# A nanobody against Mycoplasma acyl carrier protein

The nanobody covers a largely helical face of Mycoplasma acyl carrier protein, where acidic side chains lie among methionine, leucine and isoleucine. All structures and binding changes here are computed, and none is measured in the lab.

Target sequence: MNIKTEIIAALKKATKIKITENTKISELGIDSLDLMDLIMEAEGKIGSELSDDVITSLKEKTVKDIIEEFEKIAK

Starting nanobody: DVQLVESGGGLVQPGGSLRLSCAASGDTSSIVRTGWYRQAPGKQRELVATINSNGRTNYADSVKGRFTISRDNAKNTVYLQMNSLRPEDTAVYYCNAIAALPGVNVEEYWGQGTLVTVSS

The two are predicted to dock like this:
């Protein structure tokens, strides 16, 4: 499973805004409830959960940051 | 705002059982994850178990097979059934909730904790 590809694909389905790795999560026009649904779906596929610290700081993170966090828990 | 109140702690012998409750009030429809953490004296708070709004559960390795997290949506209450308790399970147990707020805001709420003592 390529986590980067899966996460980018999920985000593209949720927003019309062009996504690059440097795009901030807060700029995607996706509200927190929908973001949490996407995150929980990805966590289910990986079998591990992002930490509370990561989740509560989502608005400060980029697409690259979130991909990296998921890659850390997928090992 | 979300308020969390834990209950069910107490003194129990090794091998015994306790059931902890975490009752949520306030904006409970915004909660996407509820969890139990514990902190023994002089130690860092550690994750015990979580339950997501989609029903998925997760457990720390140290409690797998002994503890079960569950939720009663009608009562807005999450439970931790603790079986086969050991002295190392002695800690203050905290309930926490992660809530999805308007915008890109996700907030964390904590209860005040309930003490579990496992001692012969």
């Amino acid at each position: 499973m390529n986590i980067k590809t899966e996460i980018i694909a999920a985000l593209k389905k949720a927003t019309k805004i062009k996504i690059t790795e440097n795009t901030k999560i807060s700029e995607l026009g996706i509200d927190s409830l929908d973001l949490m649904d996407l995150i929980m779906e990805a966590e289910g596929k990986i079998g591990s959960e992002l930490s509370d610290d990561v989740i509560t700081s989502l608005k400060e993170k980029t697409v690259k940051d979130i991909i990296e966090e998921f890659e850390k828990i997928a090992k | 705002d979300v308020q969390l109140v834990e209950s069910g702690g107490g003194l129990v012998q090794p091998g015994g059982s306790l059931r902890l409750s975490c009752a949520a009030s306030g904006d409970t429809s915004s909660i996407v994850r509820t969890g139990w953490y514990r902190q023994a004296p002089g130690k860092q708070r550690e994750l015990v178990a979580t339950i997501n709004s989609n029903g998925r559960t997760n457990y720390a390795d140290s409690v797998k097979g002994r503890f079960t997290i569950s939720r009663d949506n009608a009562k807005n209450t999450v439970y931790l059934q603790m079986n086969s308790l050991r002295p190392e399970d002695t800690a203050v147990y905290y309930c926490n909730a992660i809530a999805a707020l308007p915008g890109v805001n996700v907030e964390e709420y904590w209860g005040q904790g309930t003490l579990v003592t496992v001692s012969s």

Numbering runs sequentially along each chain, without an antibody scheme. Every substitution is in the binder, and each design is compared with the parent, the best design so far.

## Leu101 to Phe, Gly103 to Asp

Problem: In CDR3, Leu101 and Gly103 make backbone hydrogen bonds to target Ser32. True or false: phenylalanine in place of Leu101 and aspartate in place of Gly103 weaken predicted binding.

Solution: False; it hardly shifts, and the parent stays. Binder Phe101 keeps its bond, which needs no particular side chain, while Asp103 loses its bonds. New ones, including binder Val104 to target Ser32, may compensate.

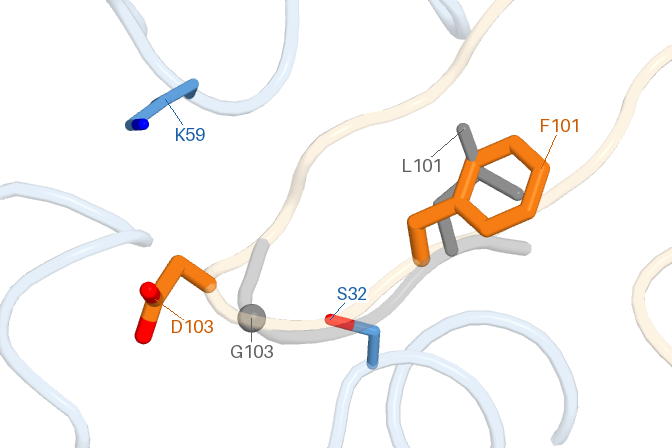
Aspartate in place of Gly103 and phenylalanine in place of Leu101 near target Ser32 and Lys59, with old side chains gray, new ones orange and target residues blue. The close-ups each come from a single predicted structure, whose polar contacts are dashed; a bond that most other predictions lack is treated as absent in the text.

## Arg33 to Pro, Ala100 to Gly, Asn105 to Phe

Problem: Arg33 in CDR1 forms salt bridges with target Glu43 and Glu49. In CDR3, Ala100 rests on target Ser32 and Leu33, and Asn105 hydrogen-bonds to target Ser32 and Lys59. What is the net effect of proline in place of Arg33, glycine in place of Ala100 and phenylalanine in place of Asn105?

Solution: A large predicted loss, with no reliable placement on the target. Removing a positive charge from this acidic face is one plausible cause.

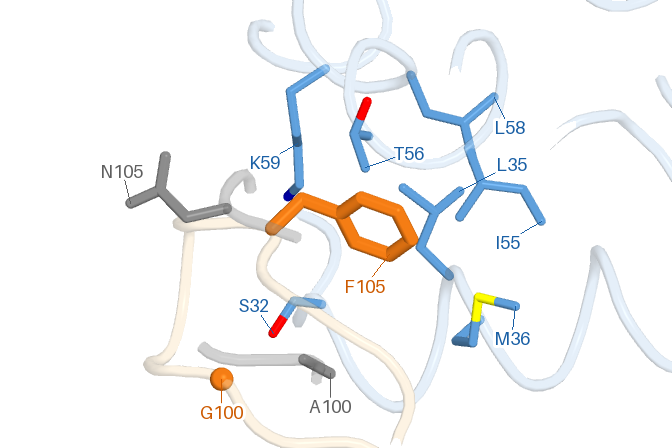
Phenylalanine in place of Asn105 and glycine in place of Ala100, with target Ser32, Met36 and Lys59.

## Asn58 to Trp, Gly103 to Met, Val104 to Pro

Problem: Asn58 in CDR2 touches target Glu49, Gly103 bonds to target Ser32, and Val104 lies against target Ser26 and Lys59. Would tryptophan in place of Asn58, methionine in place of Gly103 and proline in place of Val104 be an upgrade?

Solution: No, a steep predicted downgrade that leaves the binding position uncertain. Proline restricts the backbone and may distort CDR3, though either bulky newcomer could contribute.

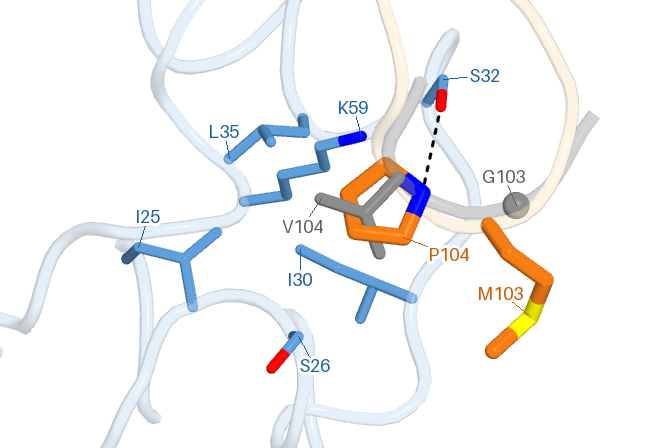
Proline in place of Val104 and methionine in place of Gly103, with target Ser26, Ser32 and Lys59.

## Ile98 to Ser, Gly103 to Glu, Asn105 to Lys

Problem: Ile98 in CDR3 leans on target Asp52, Gly103 and Asn105 bond to target Ser32, and Asn105 also to target Lys59. Do serine in place of Ile98, glutamate in place of Gly103 and lysine in place of Asn105 push affinity up or down?

Solution: Far down, by prediction, and no dependable complex emerges. Serine offers less packing surface, and the new lysine might repel target Lys59.

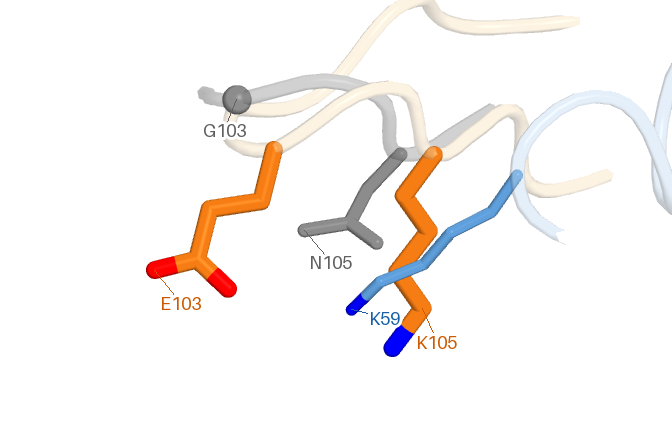
Glutamate in place of Gly103 and lysine in place of Asn105, with target Lys59.

## Arg33 to Leu, Val106 to Ile

Problem: Arg33 pairs with target Glu43 and Glu49, and Val106 in CDR3 sits against target Met36 and Ile55. True or false: leucine in place of Arg33 and isoleucine in place of Val106 weaken predicted binding.

Solution: True, greatly, and the binder finds no convincing position. Isoleucine adds just one carbon, so suspicion falls on leucine, which cannot form salt bridges.

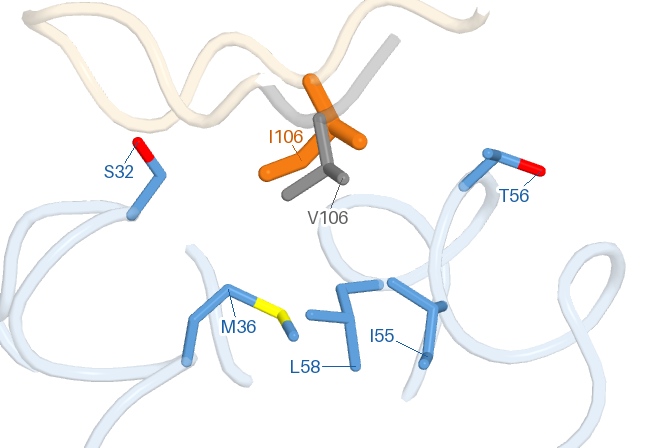
Isoleucine in place of Val106, laid onto the parent's pose beside target Met36 and Ile55.

## Ser53 to Thr, Asn96 to Tyr, Asn105 to Leu

Problem: Ser53 in CDR2 grazes target Met40, Asn96 in CDR3 grazes target Asp52, and Asn105 bonds to target Ser32 and Lys59. What is the net effect of threonine in place of Ser53, tyrosine in place of Asn96 and leucine in place of Asn105?

Solution: A predicted loss. Binder Thr53 stays peripheral, Tyr96 meets target Asp52, and Leu105 touches target Lys59 without bonding to it. Binder Arg33 and Thr50 release target Glu49, and these losses may outweigh new salt bridges elsewhere.

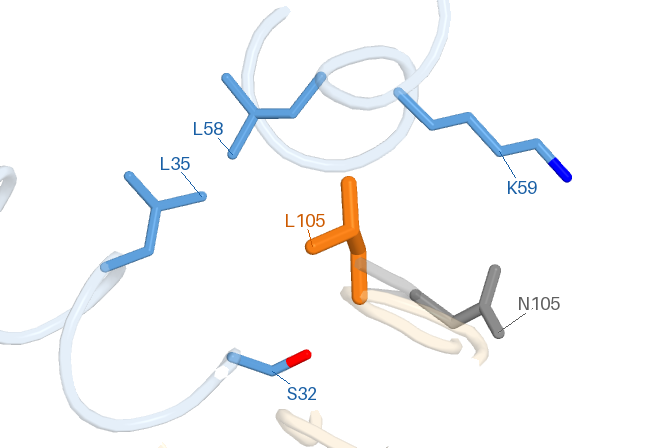
Leucine in place of Asn105, with target Ser32, Leu58 and Lys59.

## Val32 to Ala, Asn105 to Arg

Problem: Val32 in CDR1 rests on target Met36, and Asn105 bonds to target Ser32 and Lys59. Suppose alanine goes in place of Val32 and arginine in place of Asn105. Is that an upgrade?

Solution: No, a large predicted downgrade. Binder Ala32 still reaches target Met36, but Arg105 only brushes its former partners, and Gly103 loses its bond to the backbone of target Ser32. The loop's hold probably loosens.

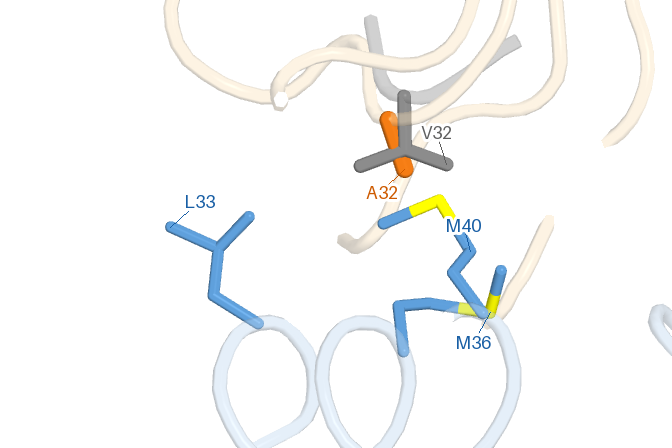
Alanine in place of Val32, with target Leu33, Met36 and Met40.

## Asn52 to Ser, Ile98 to Arg, Ala100 to Val

Problem: Asn52 in CDR2 touches target Met40, Ile98 target Asp52, and Ala100 target Ser32 and Leu33. Which way do serine in place of Asn52, arginine in place of Ile98 and valine in place of Ala100 push affinity?

Solution: Sharply down, in a prediction that yields no trustworthy arrangement. Crowding in CDR3 is possible, but without contacts the cause stays open.

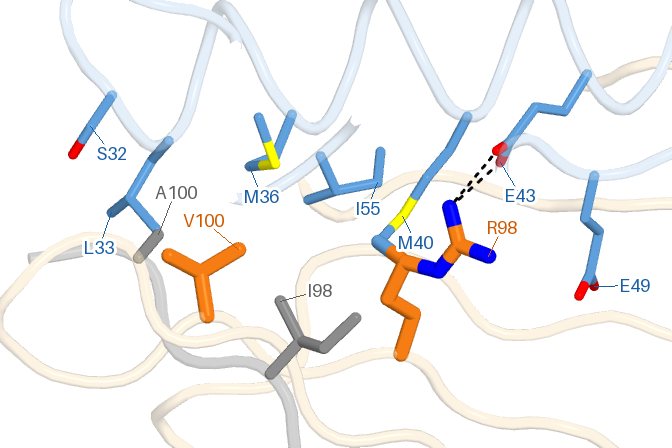
Valine in place of Ala100 and arginine in place of Ile98, with target Ser32, Leu33, Glu49 and Ile55.

## Ser53 to Arg, Asn54 to Leu, Val106 to Ile

Problem: Ser53 and Asn54 in CDR2 skim target Met40, and Val106 touches target Met36 and Ile55. True or false: arginine in place of Ser53, leucine in place of Asn54 and isoleucine in place of Val106 weaken predicted binding.

Solution: False, it strengthens, and this design becomes the parent. Binder Arg53 forms a salt bridge with target Asp37 and lies along target Leu33 and Met40, which Leu54 also covers. Binder Ile106 extends to target Ser32, Thr56 and Leu58, and Arg33 adds a bridge to target Asp52. Charge pairing and fuller hydrophobic packing probably share the credit.

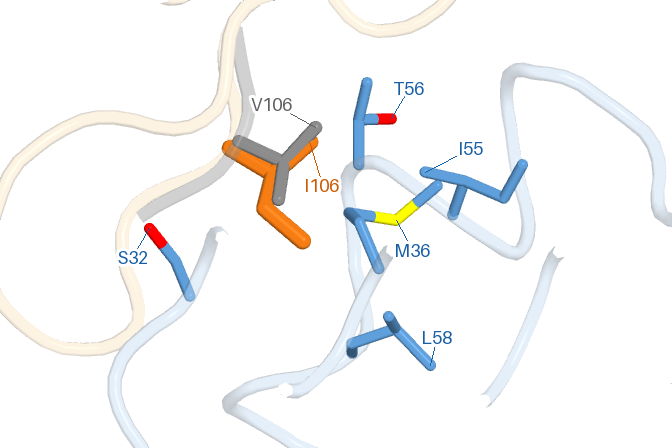
Isoleucine in place of Val106, with target Ser32, Met36, Ile55, Thr56 and Leu58.

## Leu54 to Ile, Ala100 to Ser

Problem: Leu54 covers target Met40, and Ala100 rests on target Ser32 and Leu33. What is the net effect of isoleucine in place of Leu54 and serine in place of Ala100?

Solution: A large predicted loss, although binder Ser100 gains hydrogen bonds to both partners. Binder Ile54 drifts off the target, perhaps because it branches closer to the backbone, and Ile106 leaves target Leu58.

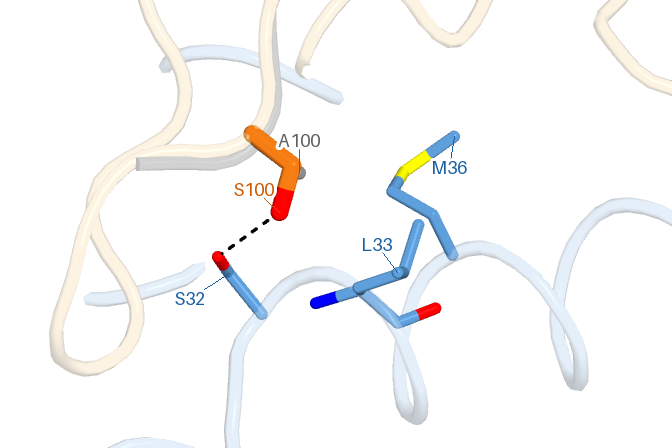
Serine in place of Ala100, with target Ser32, Leu33 and Met36.

## Thr50 to Pro, Arg53 to Gly, Asn105 to Thr

Problem: Thr50 in CDR2 hydrogen-bonds to target Glu49, Arg53 bridges to target Asp37, and Asn105 now only skims target Ser32 and Lys59. Would proline in place of Thr50, glycine in place of Arg53 and threonine in place of Asn105 be an upgrade?

Solution: No, a major predicted downgrade. Binder Thr105 bonds to target Ser32 through its backbone, but proline and glycine cannot engage the target's carboxylates as before, which likely costs more.

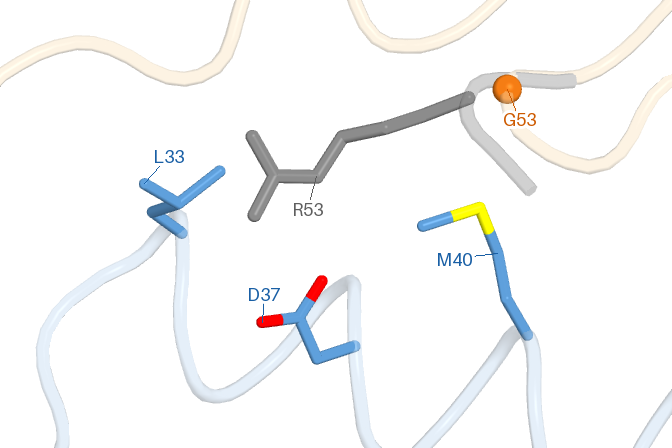
Glycine in place of Arg53, with target Leu33, Asp37 and Met40.

## Arg33 to Tyr, Ile98 to Tyr, Ala100 to His

Problem: Arg33 bridges target Glu43, Glu49 and Asp52, Ile98 touches target Asp52, and Ala100 target Ser32 and Leu33. Do tyrosine in place of Arg33, tyrosine in place of Ile98 and histidine in place of Ala100 raise or lower affinity?

Solution: They lower it greatly in the prediction, which settles on no clear complex. The rings may crowd the interface, and tyrosine lacks arginine's charge.

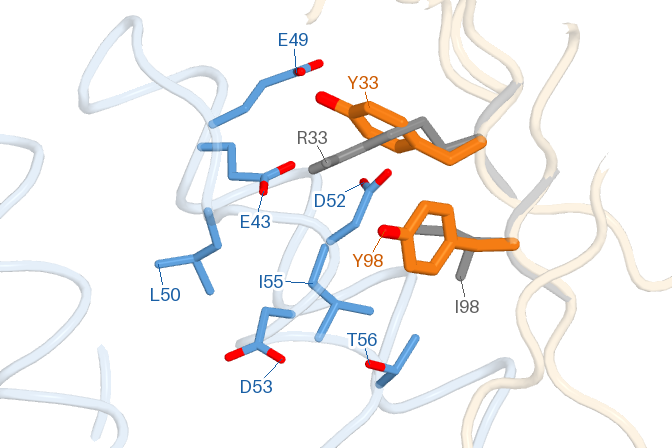
Tyrosines in place of Arg33 and Ile98, laid onto the parent's pose beside target Glu43, Glu49 and Asp52.

## Val32 to Tyr, Thr34 to Met, Ile106 to Phe

Problem: Val32 touches target Met36, Thr34 in CDR1 has no lasting partner, and Ile106 nestles by target Met36 and Ile55. True or false: tyrosine in place of Val32, methionine in place of Thr34 and phenylalanine in place of Ile106 weaken predicted binding.

Solution: True, by a wide margin. Binder Tyr32 spreads over more surface and bonds to target Glu43, Met34 stays clear, and Phe106 shifts from target Met36 toward Leu35. Binder Arg53 loses target Asp37, suggesting that the added bulk displaces neighbours.

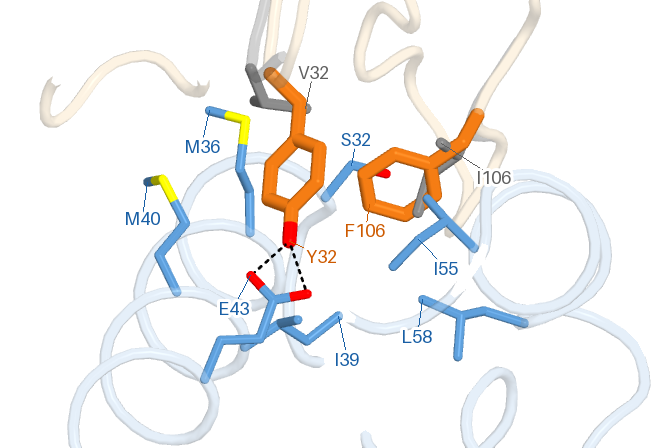
Phenylalanine in place of Ile106 and tyrosine in place of Val32, with target Met36, Met40, Glu43 and Ile55.

## Asn96 to Gly, Glu108 to Ser

Problem: Asn96 now hydrogen-bonds to target Asp52, and Glu108 in CDR3 lies near that same aspartate. What is the net effect of glycine in place of Asn96 and serine in place of Glu108?

Solution: A predicted gain, making this design the parent. Binder Gly96 gives up the bond, and Ser108 merely brushes target Thr56. Relief of repulsion between negative charges is the likely benefit, though neither substitution is tried alone.

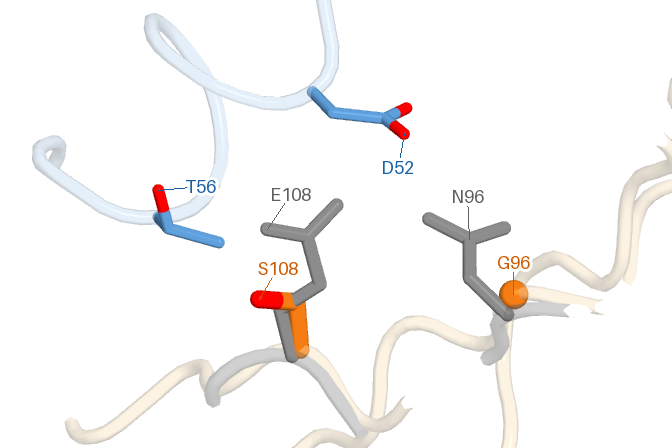
Serine in place of Glu108 and glycine in place of Asn96, with target Asp52 and Thr56.

## Arg53 to Tyr, Glu107 to Asn

Problem: Arg53 bridges to target Asp37, and Glu107 in CDR3 grazes target Thr56. Suppose tyrosine goes in place of Arg53 and asparagine in place of Glu107. Is that an upgrade?

Solution: No, a predicted downgrade. Binder Tyr53 still covers target Leu33 and Met40 but offers target Asp37 only a neutral hydrogen bond, probably a poorer match. Binder Asn107 remains peripheral, and Leu54 slips off target Met40.

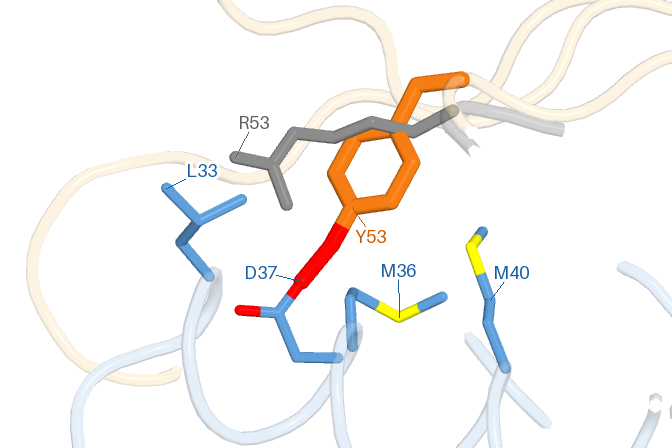
Tyrosine in place of Arg53, with target Leu33, Asp37 and Met40.

## Arg33 to Ile, Thr50 to His, Leu54 to His

Problem: Arg33 bridges target Glu43, Glu49 and Asp52, Thr50 bonds to target Glu49, and Leu54 covers target Met40. Do isoleucine in place of Arg33, histidine in place of Thr50 and histidine in place of Leu54 push affinity up or down?

Solution: Far down, as modelled. Binder His54 gains a bond to target Asp37, but Ile33 disengages and His50 only skims the target. Leaving the acidic cluster without these partners probably dominates.

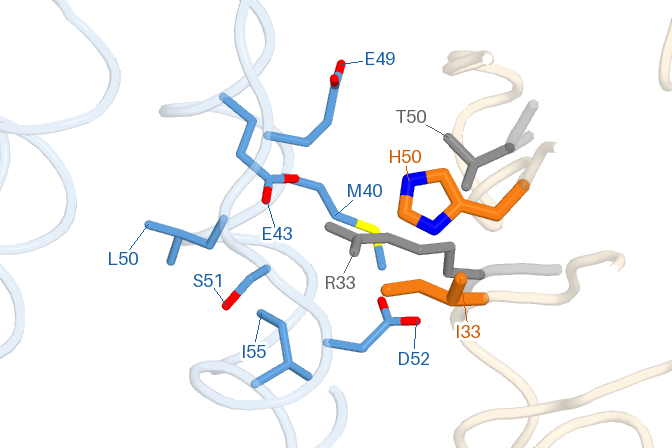
Isoleucine in place of Arg33 and histidine in place of Thr50, with target Glu43, Glu49 and Asp52.

## Thr50 to Ser, Ile106 to Leu

Problem: Thr50 bonds to target Glu49, and Ile106 touches target Ser32, Met36, Ile55 and Thr56. True or false: serine in place of Thr50 and leucine in place of Ile106 weaken predicted binding.

Solution: False; it is about unchanged, and the parent stays. Serine keeps the hydroxyl bond, and leucine keeps those contacts except target Thr56, so the essential chemistry seems preserved.

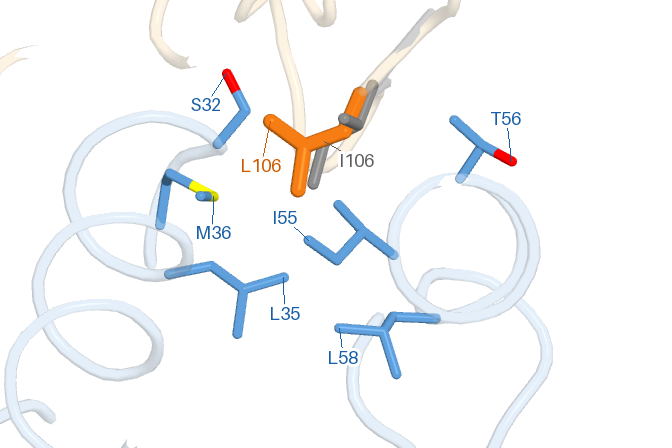
Leucine in place of Ile106, with target Ser32, Met36, Ile55 and Thr56.

## What the target wants

The best design carries Arg53, Leu54, Gly96, Ile106 and Ser108. Its modelled interface is confident, and it is predicted to bind better than the start.

Final nanobody: DVQLVESGGGLVQPGGSLRLSCAASGDTSSIVRTGWYRQAPGKQRELVATINRLGRTNYADSVKGRFTISRDNAKNTVYLQMNSLRPEDTAVYYCGAIAALPGVNIESYWGQGTLVTVSS

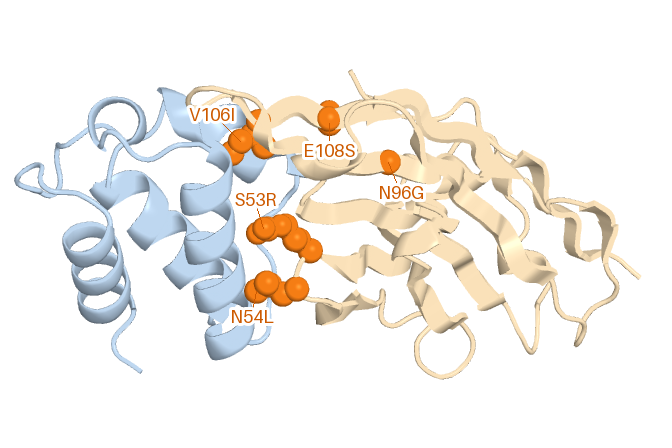
The final complex, with the target pale blue, the binder pale orange and side chains that differ from the start as orange spheres.

The predictions favor positive charge facing the target's acids: binder Arg33 against target Glu43, Glu49 and Asp52, and binder Arg53 against target Asp37. They also favor a small hydroxyl side chain at binder position 50 for target Glu49, and no negative charge at binder position 108, near target Asp52.

On the hydrophobic patch, they favor aliphatic side chains: binder Val32 on target Met36, binder Leu54 on target Met40, and isoleucine or leucine at binder position 106 by target Met36 and Ile55. The CDR3 backbone holds target Ser32, with binder Ile98, Ala100 and Asn105 best retained.

Because substitutions come in groups, individual blame remains an inference. Still, the predictions argue against removing either arginine, introducing proline at the interface, or placing aromatic rings at binder positions 32, 98, 100 and 106, even when a new side chain makes extra contacts.